# Designing a minibinder against a DUF2237 domain-containing protein

The target, a DUF2237 domain-containing protein: MSDNQKNVLGEDLEECSNDPLTGWHRDGCCSTDENDHGVHTVCAKVTTEFLEWCKEAGNDLITPHPEFGFPGLKAGDGWCVCASWYARAADAGKPCPVYLKRTHEKTLKLVSMEVLKKNAIDLS

The starting binder, 64 residues long: VDIEKIMEYVEKRMISMNNDEKIKYLEKLMAIVEILVERGVLTEEERRELFKEFSRLAVRMIFQ

A model of the two together, with the target as the first chain:
């Protein structure tokens, strides 16, 4: 996990998922850096509807590619989704749950806190 | 072999490709690496590092 990175609540960024392994740095965290032009910062708990929308829109996260170590995602998996793809899905009425504590603060440049809170599953 | 230079070149080539083209391109590169290892041009260590880097690149550029 990268030091000093913060989630959208201003707290230390929590780990997203190690199974499936996710993250720009391939460490399970939705951490980012200046080279992450895709802004892979939204820790989503993907659903069937979200995955199907993504595939139809051109982002196939379902099909396995074991040659690249990509297992294909299924409902319930955590994944560091590209923030613009999450925004597009939400705008199309097809968002999925998100973990606010596991979502990097840079996400707020592309997805409003209102959209994130509507879909948050770790608010208490 | 200079893996960092190879990966910089591969990444630049992939920028202009759609996802199907990227997948096929990386699969071809992996097949070529296998042949070069079989012929003694590359080591097993180099194959392992290249495949690891191809996998990282695939996740970064294809599975968004």
């Amino acid at each position: 996990m990268s030091d000093n990175q913060k989630n959208v609540l201003g707290e230390d960024l929590e780990e997203c998922s190690n199974d499936p392994l996710t993250g720009w740095h391939r460490d399970g965290c939705c951490s980012t850096d200046e080279n992450d032009h895709g802004v892979h910062t939204v820790c989503a708990k993907v659903t069937t509807e979200f995955l199907e929308w993504c595939k139809e829109a051109g982002n196939d996260l379902i099909t396995p590619h074991p040659e690249f170590g990509f297992p294909g995602l299924k409902a319930g998996d955590g994944w560091c989704v590209c923030a613009s793809w999450y925004a597009r899905a939400a705008d199309a009425g097809k968002p999925c749950p998100v973990y606010l504590k596991r979502t990097h603060e840079k996400t707020l440049k592309l997805v409003s806190m209102e959209v994130l809170k509507k879909n948050a599953i770790d608010l208490s | 072999v200079d893996i960092e230079k190879i990966m910089e070149y591969v990444e630049k080539r992939m920028i202009s490709m759609n996802n199907d083209e990227k997948i096929k391109y990386l699969e071809k590169l992996m097949a070529i690496v296998e042949i070069l290892v079989e012929r003694g041009v590359l080591t097993e260590e180099e194959r392992r590092e290249l495949f690891k880097e191809f996998s990282r690149l695939a996740v970064r550029m294809i599975f968004q």

The site mixes aromatic side chains with exposed backbone. On the target, E67 and F68 sit in a helix flanked by loop residues H65 and F70. Other loops supply W24, R26, H40 and N59, and strands contribute W79 and C82. The binder meets this surface with helices 2 and 3 and a short C-terminal tail.

All structures and outcomes here are computed, not measured. Each step mutates the parent, meaning the best design so far, and is compared with it.

1. Our model suggests that A58L severely hinders recognition of the target. In the parent, A58 on helix 3 rests against target F68; with leucine, no reliable complex is predicted. The space probably fits a methyl group but not a larger, branched side chain. The starting design remains the parent.

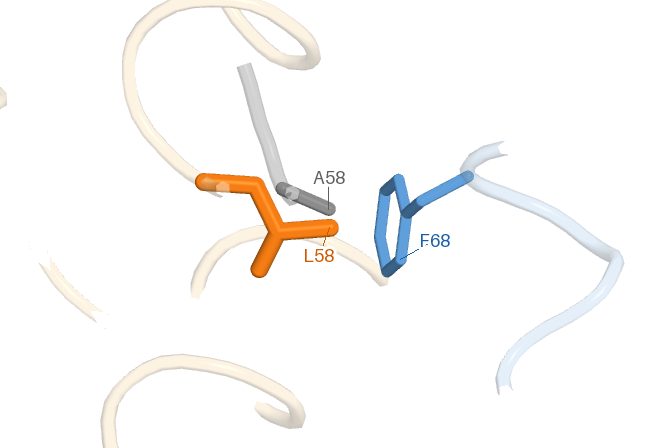
A58L beside target F68, with the old side chain in gray, the new one in orange and the target in blue. In every panel, a dashed line is a polar contact in that particular model; some don't hold up in repeat predictions, and the text doesn't count them.

2. Following A31G, S55A and V59M, the binder is predicted to bind more weakly. On helix 3, A55 still touches target F68 but lacks serine's hydrogen bond to its backbone, while M59 trades target R26 and W79 for F70. Position 31 makes no steady contact, though glycine could loosen helix 2. No single cause is isolated, and the set is dropped.

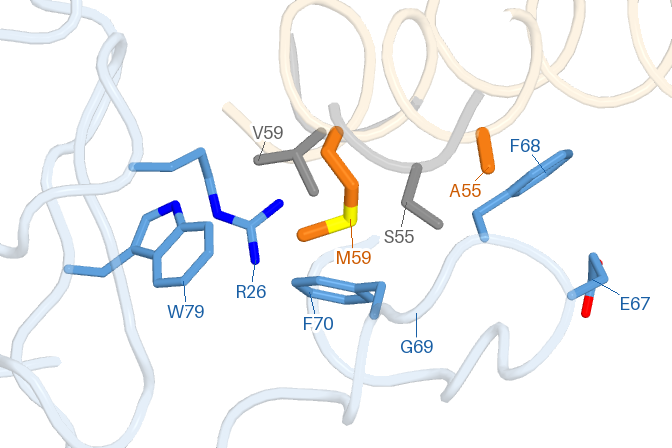
V59M and S55A among target R26, F68, F70 and W79.

3. The complex bearing S55A, V59M and R60H is likely much tighter than the parent's. A55 again gives up its hydrogen bond, but M59 now lies across target R26, G69 and F70. H60, late in helix 3, keeps arginine's packing and hydrogen bond with target W24, and its own backbone gains a bond to target H40. The contrast with step 2 could reflect adding histidine, keeping A31, or both. This design becomes the parent.

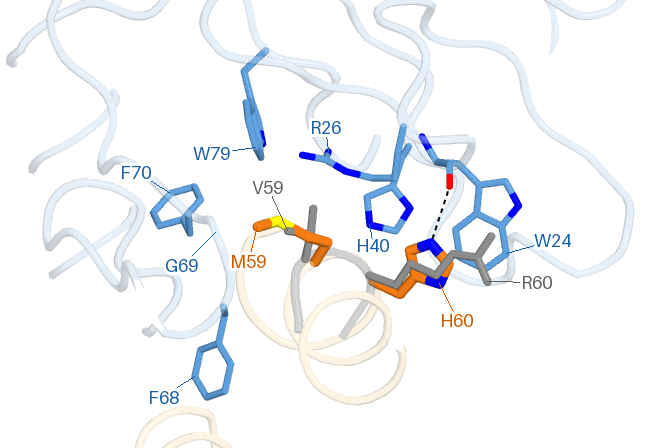
V59M and R60H with target W24, R26, H40, G69 and F70.

4. Given I23V, the model expects essentially unaltered binding. On helix 2, valine keeps isoleucine's contact with target H65 and also meets target F68. Both side chains are branched and nonpolar, which may be all this spot requires. The parent keeps I23.

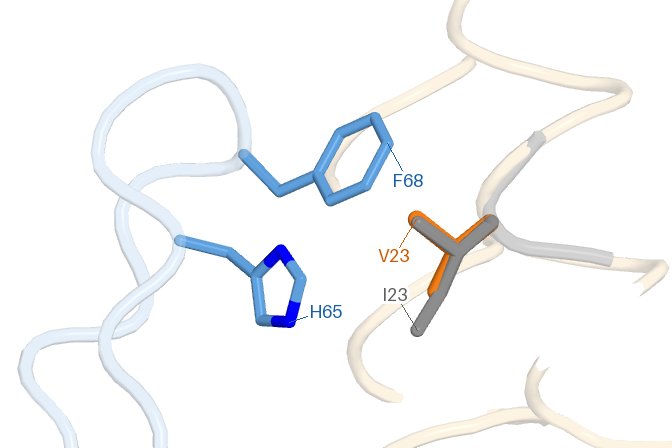
I23V next to target H65 and F68.

5. When M30R is applied, predicted binding strengthens. Like methionine, arginine lies against target E67 and F68 from helix 2, and it adds a hydrogen bond to the E67 backbone. Its long stem seems to preserve the packing while its positive tip suits the acidic neighborhood. R30 is carried forward.

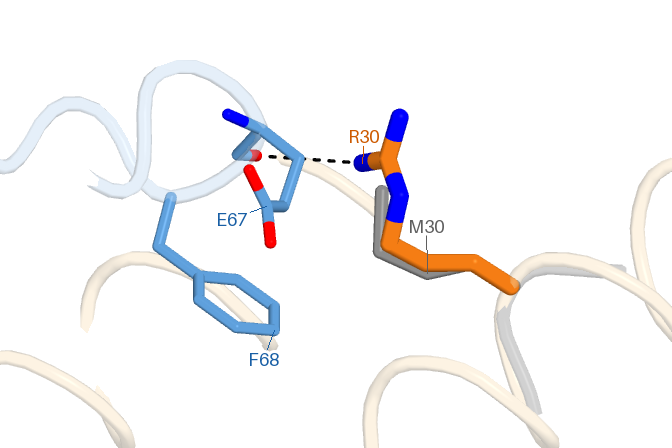
M30R alongside target E67 and F68.

6. Our model suggests that Q64W greatly impairs recognition. The terminal glutamine hydrogen-bonds to target H40 through its side chain, and to target N59 and C82 through its backbone. Tryptophan instead settles against target H65, F68 and F70, with just a backbone bond to H40, and binder R30 loses its hydrogen bond too. Aromatic packing apparently cannot replace this polar network, so Q64 stays.

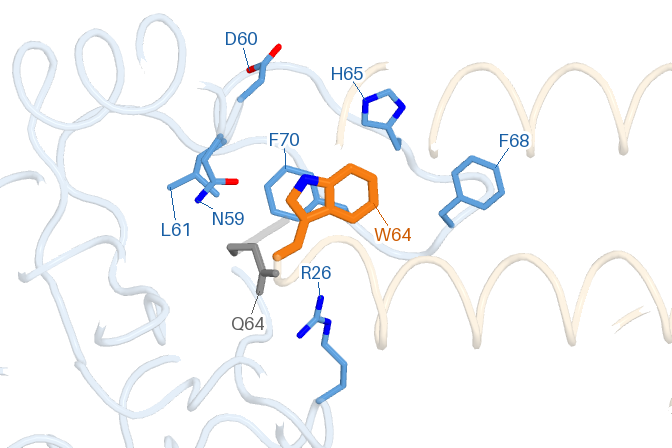
Q64W with target N59, H65, F68 and F70.

7. Following I23V, E27R, R30N and A58G, computed binding is far weaker. These positions cover target H65, E67 and F68 in the parent, but the variant cannot be placed with confidence. I23V was harmless alone, so suspicion falls on the others: asparagine has less reach than R30, glycine removes A58's methyl group, and E27R reverses a charge on helix 2. The parent stands.

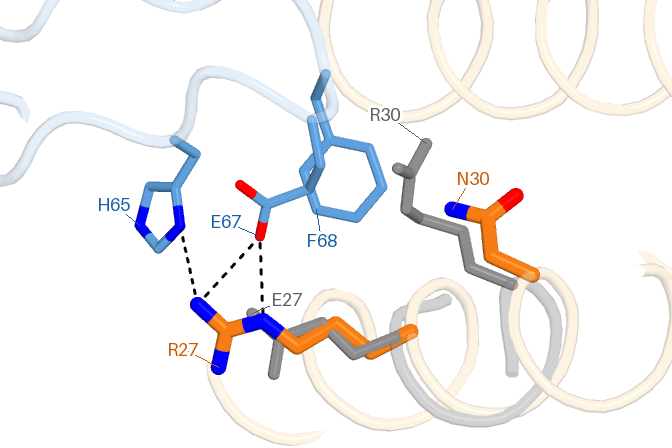
E27R and R30N near target H65, E67 and F68.

8. The complex bearing N19L, A55W, H60I and Q64H is likely much looser than the parent's. On helix 2, L19 loses asparagine's hydrogen bond to the backbone of target G58, while I60 loses the bonds to target W24 and H40. W55 leaves target F68 for R26, W79 and the G23 backbone. H64 holds target N59 and C82 and touches W85, but lets go of H40. The new contacts seem not to repay the losses, and none of the mutations is kept.

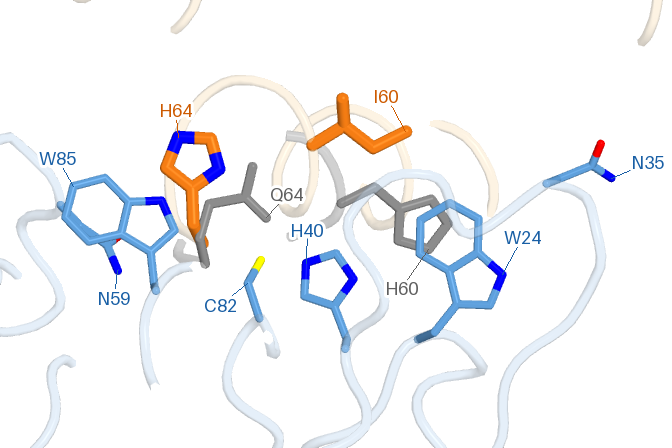
Q64H and H60I among target W24, H40, N59, C82 and W85.

9. Given L26A, the model expects sharply diminished binding. This helix 2 position touches target F68 with either residue, so the contacts alone do not explain the drop. Leucine may cover the ring more fully or help hold the binder's helices together. L26 stays.

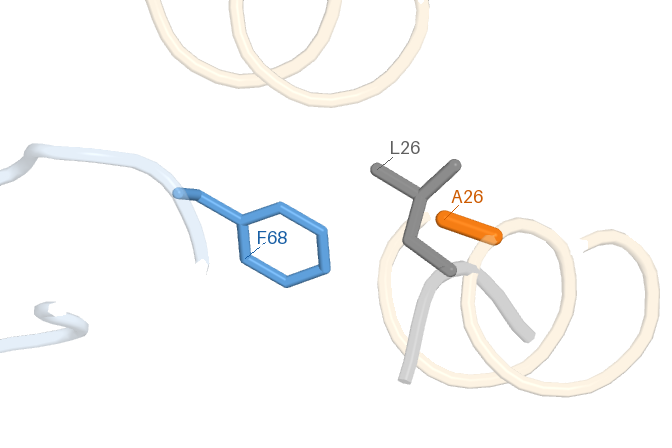
L26A beside target F68.

10. When I23T is applied, modelled binding weakens greatly. Isoleucine sits against target H65, whereas threonine only grazes H65 and F68. Valine has nearly the same shape as threonine and was tolerated, which points to the polar hydroxyl as the problem. The parent is unchanged.

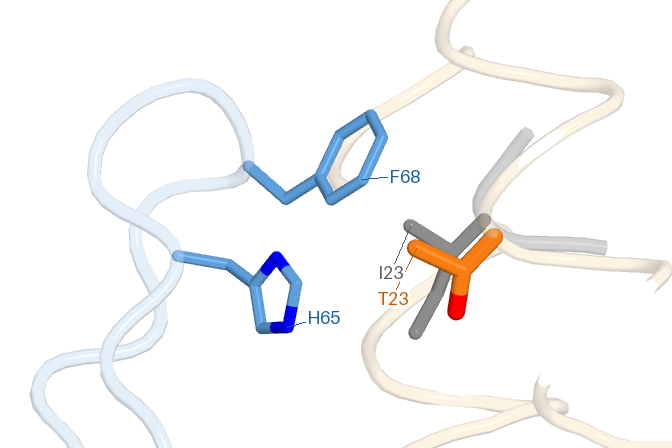
I23T next to target H65 and F68.

11. Our model suggests that I23S, H60W and F63W together badly hinder recognition. In the parent, I23 meets target H65, H60 engages target W24 and H40, and the tail's F63 nestles among target H65, F68 and F70. The variant yields no trustworthy complex. Serine may repeat threonine's problem, and the tryptophans may be too bulky. The set is discarded.

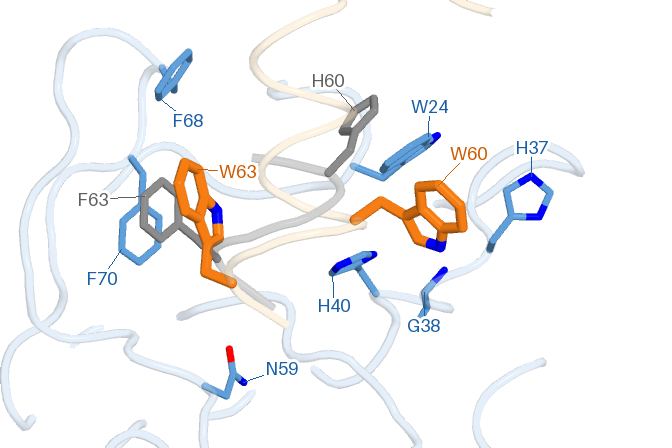
F63W and H60W with target W24, H40, F68 and F70.

12. Following L26P, the binder is predicted to bind far more weakly. Leucine's packing against target F68 gives way to an uncertain binding mode. Proline lacks the backbone NH that a helix relies on, so it probably distorts helix 2 as well as removing leucine's bulk. L26 is retained.

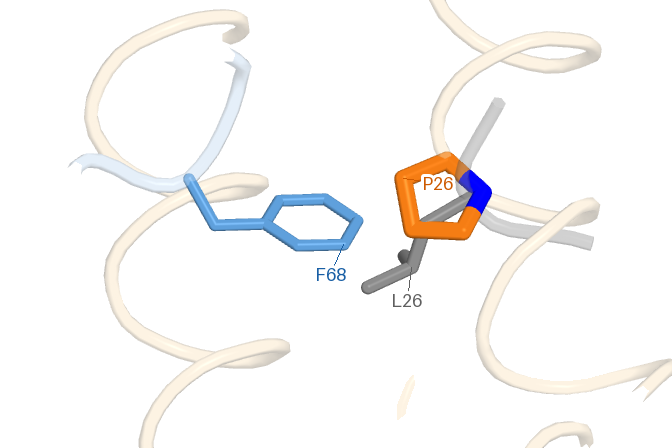
L26P beside target F68.

13. The complex bearing A55M is likely far looser than the parent's. Methionine still touches target F68, but binder M59 shifts from target G69 and F70 toward H40 and W79, and binder H60 loses its bond to the target W24 backbone. Extra bulk seems to displace helix 3, consistent with the tryptophan variant in step 8. A55 stays.

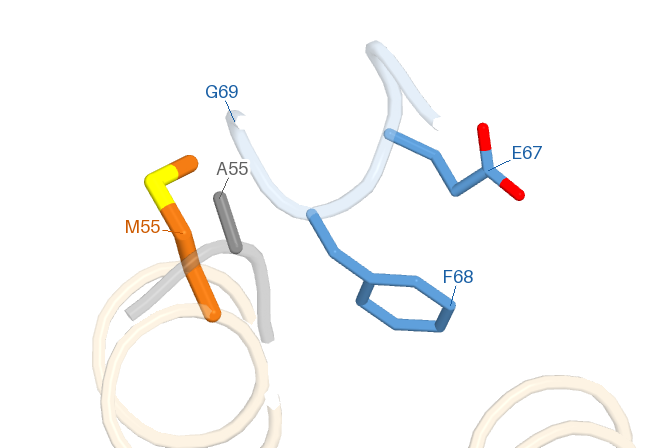
A55M near target E67, F68 and G69.

14. Given A58E, I62Q, F63V and Q64I, the model expects greatly diminished binding. No dependable complex emerges, so the causes are inferred. E58 puts a charge beside target F68, V63 removes an aromatic ring, and I64 cannot form glutamine's side-chain bond to target H40. I62, at the end of helix 3, only brushes target N59 and may matter less. The parent stands.

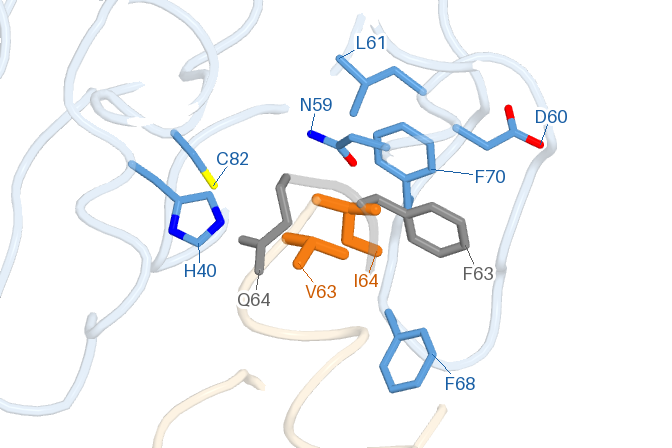
Q64I and F63V among target H40, N59, F68, F70 and C82.

15. When F63M is applied, predicted binding weakens sharply. Methionine still reaches target H65 and F70 but misses F68. Binder E27 also loses target F68, and binder M59 moves from target G69 and F70 to W24 and H40. A flat, rigid ring seems to organize this aromatic cluster in a way that a flexible chain cannot. F63 stays.

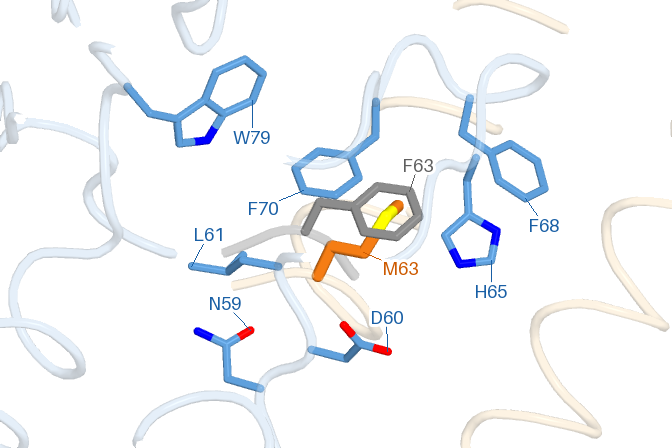
F63M with target H65, F68, F70 and W79.

16. Our model suggests that I23V, E27Q, E45G and R56M together enhance recognition. E27 places a negative charge near target E67; neutral Q27 hydrogen-bonds to it instead and still touches target F68. On helix 3, M56 leans on target R26, where the parent's like-charged arginine makes no steady contact. V23 still meets target H65, and position 45 has no lasting contact either way. Relief of charge repulsion is a plausible explanation, though neither E27Q nor R56M is tested alone. All four mutations enter the parent.

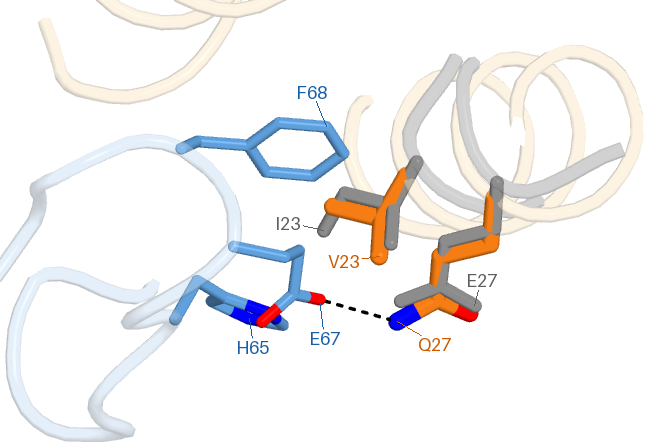
E27Q and I23V alongside target H65, E67 and F68.

17. Following M59E, H60L and F63L, computed binding is much weaker. The parent uses M59 against target R26, G69 and F70, H60 against target W24 and H40, and F63 in the aromatic cluster; the variant finds no convincing fit. Glutamate may be too polar despite target R26 nearby, and the leucines supply neither histidine's side-chain hydrogen bond nor phenylalanine's ring. The set is dropped.

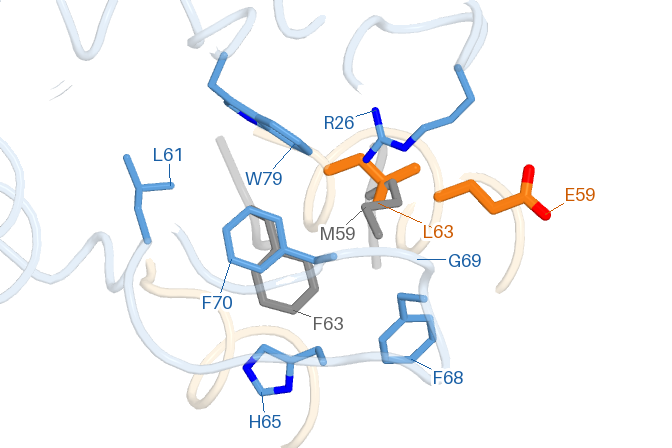
F63L and M59E among target R26, H65, F68, G69 and F70.

The best design overall comes from step 16 and carries I23V, E27Q, M30R, E45G, S55A, R56M, V59M and R60H. Its interface is modelled with confidence, and it is predicted to bind far better than the start.

Its sequence: VDIEKIMEYVEKRMISMNNDEKVKYLQKLRAIVEILVERGVLTEGERRELFKEFAMLAMHMIFQ

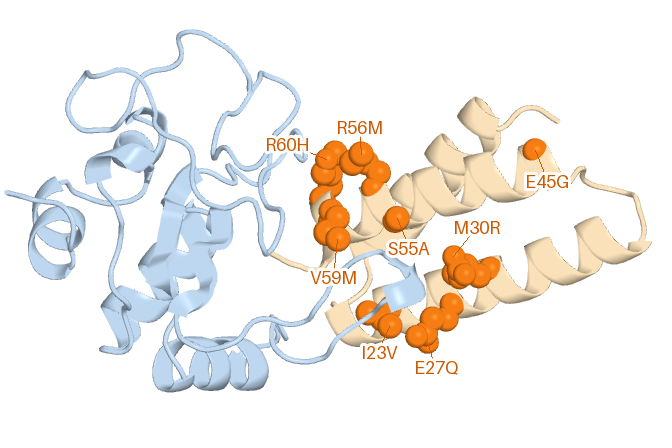
The whole final complex, with the target in pale blue, the binder in pale orange and side chains that differ from the start as orange spheres.

The predictions favor a binder that closely surrounds target F68, with leucine at 26, phenylalanine at 63 and small alanines at 55 and 58. Beside that core, they favor isoleucine or valine at 23 against target H65. Methionines at 56 and 59 cover target R26, although both arrive alongside other mutations.

Around the edge, the preferred side chains form hydrogen bonds: binder Q27 and R30 with target E67, N19 with target G58, H60 with target W24, and Q64 with target H40, while the tail's backbone pairs with target N59 and C82. The predictions argue against bulk at binder positions 55 and 58, tryptophan at 64, a polar residue at 23, alanine or proline at 26, loss of the ring at 63 and, more tentatively, like charges facing target E67 and R26.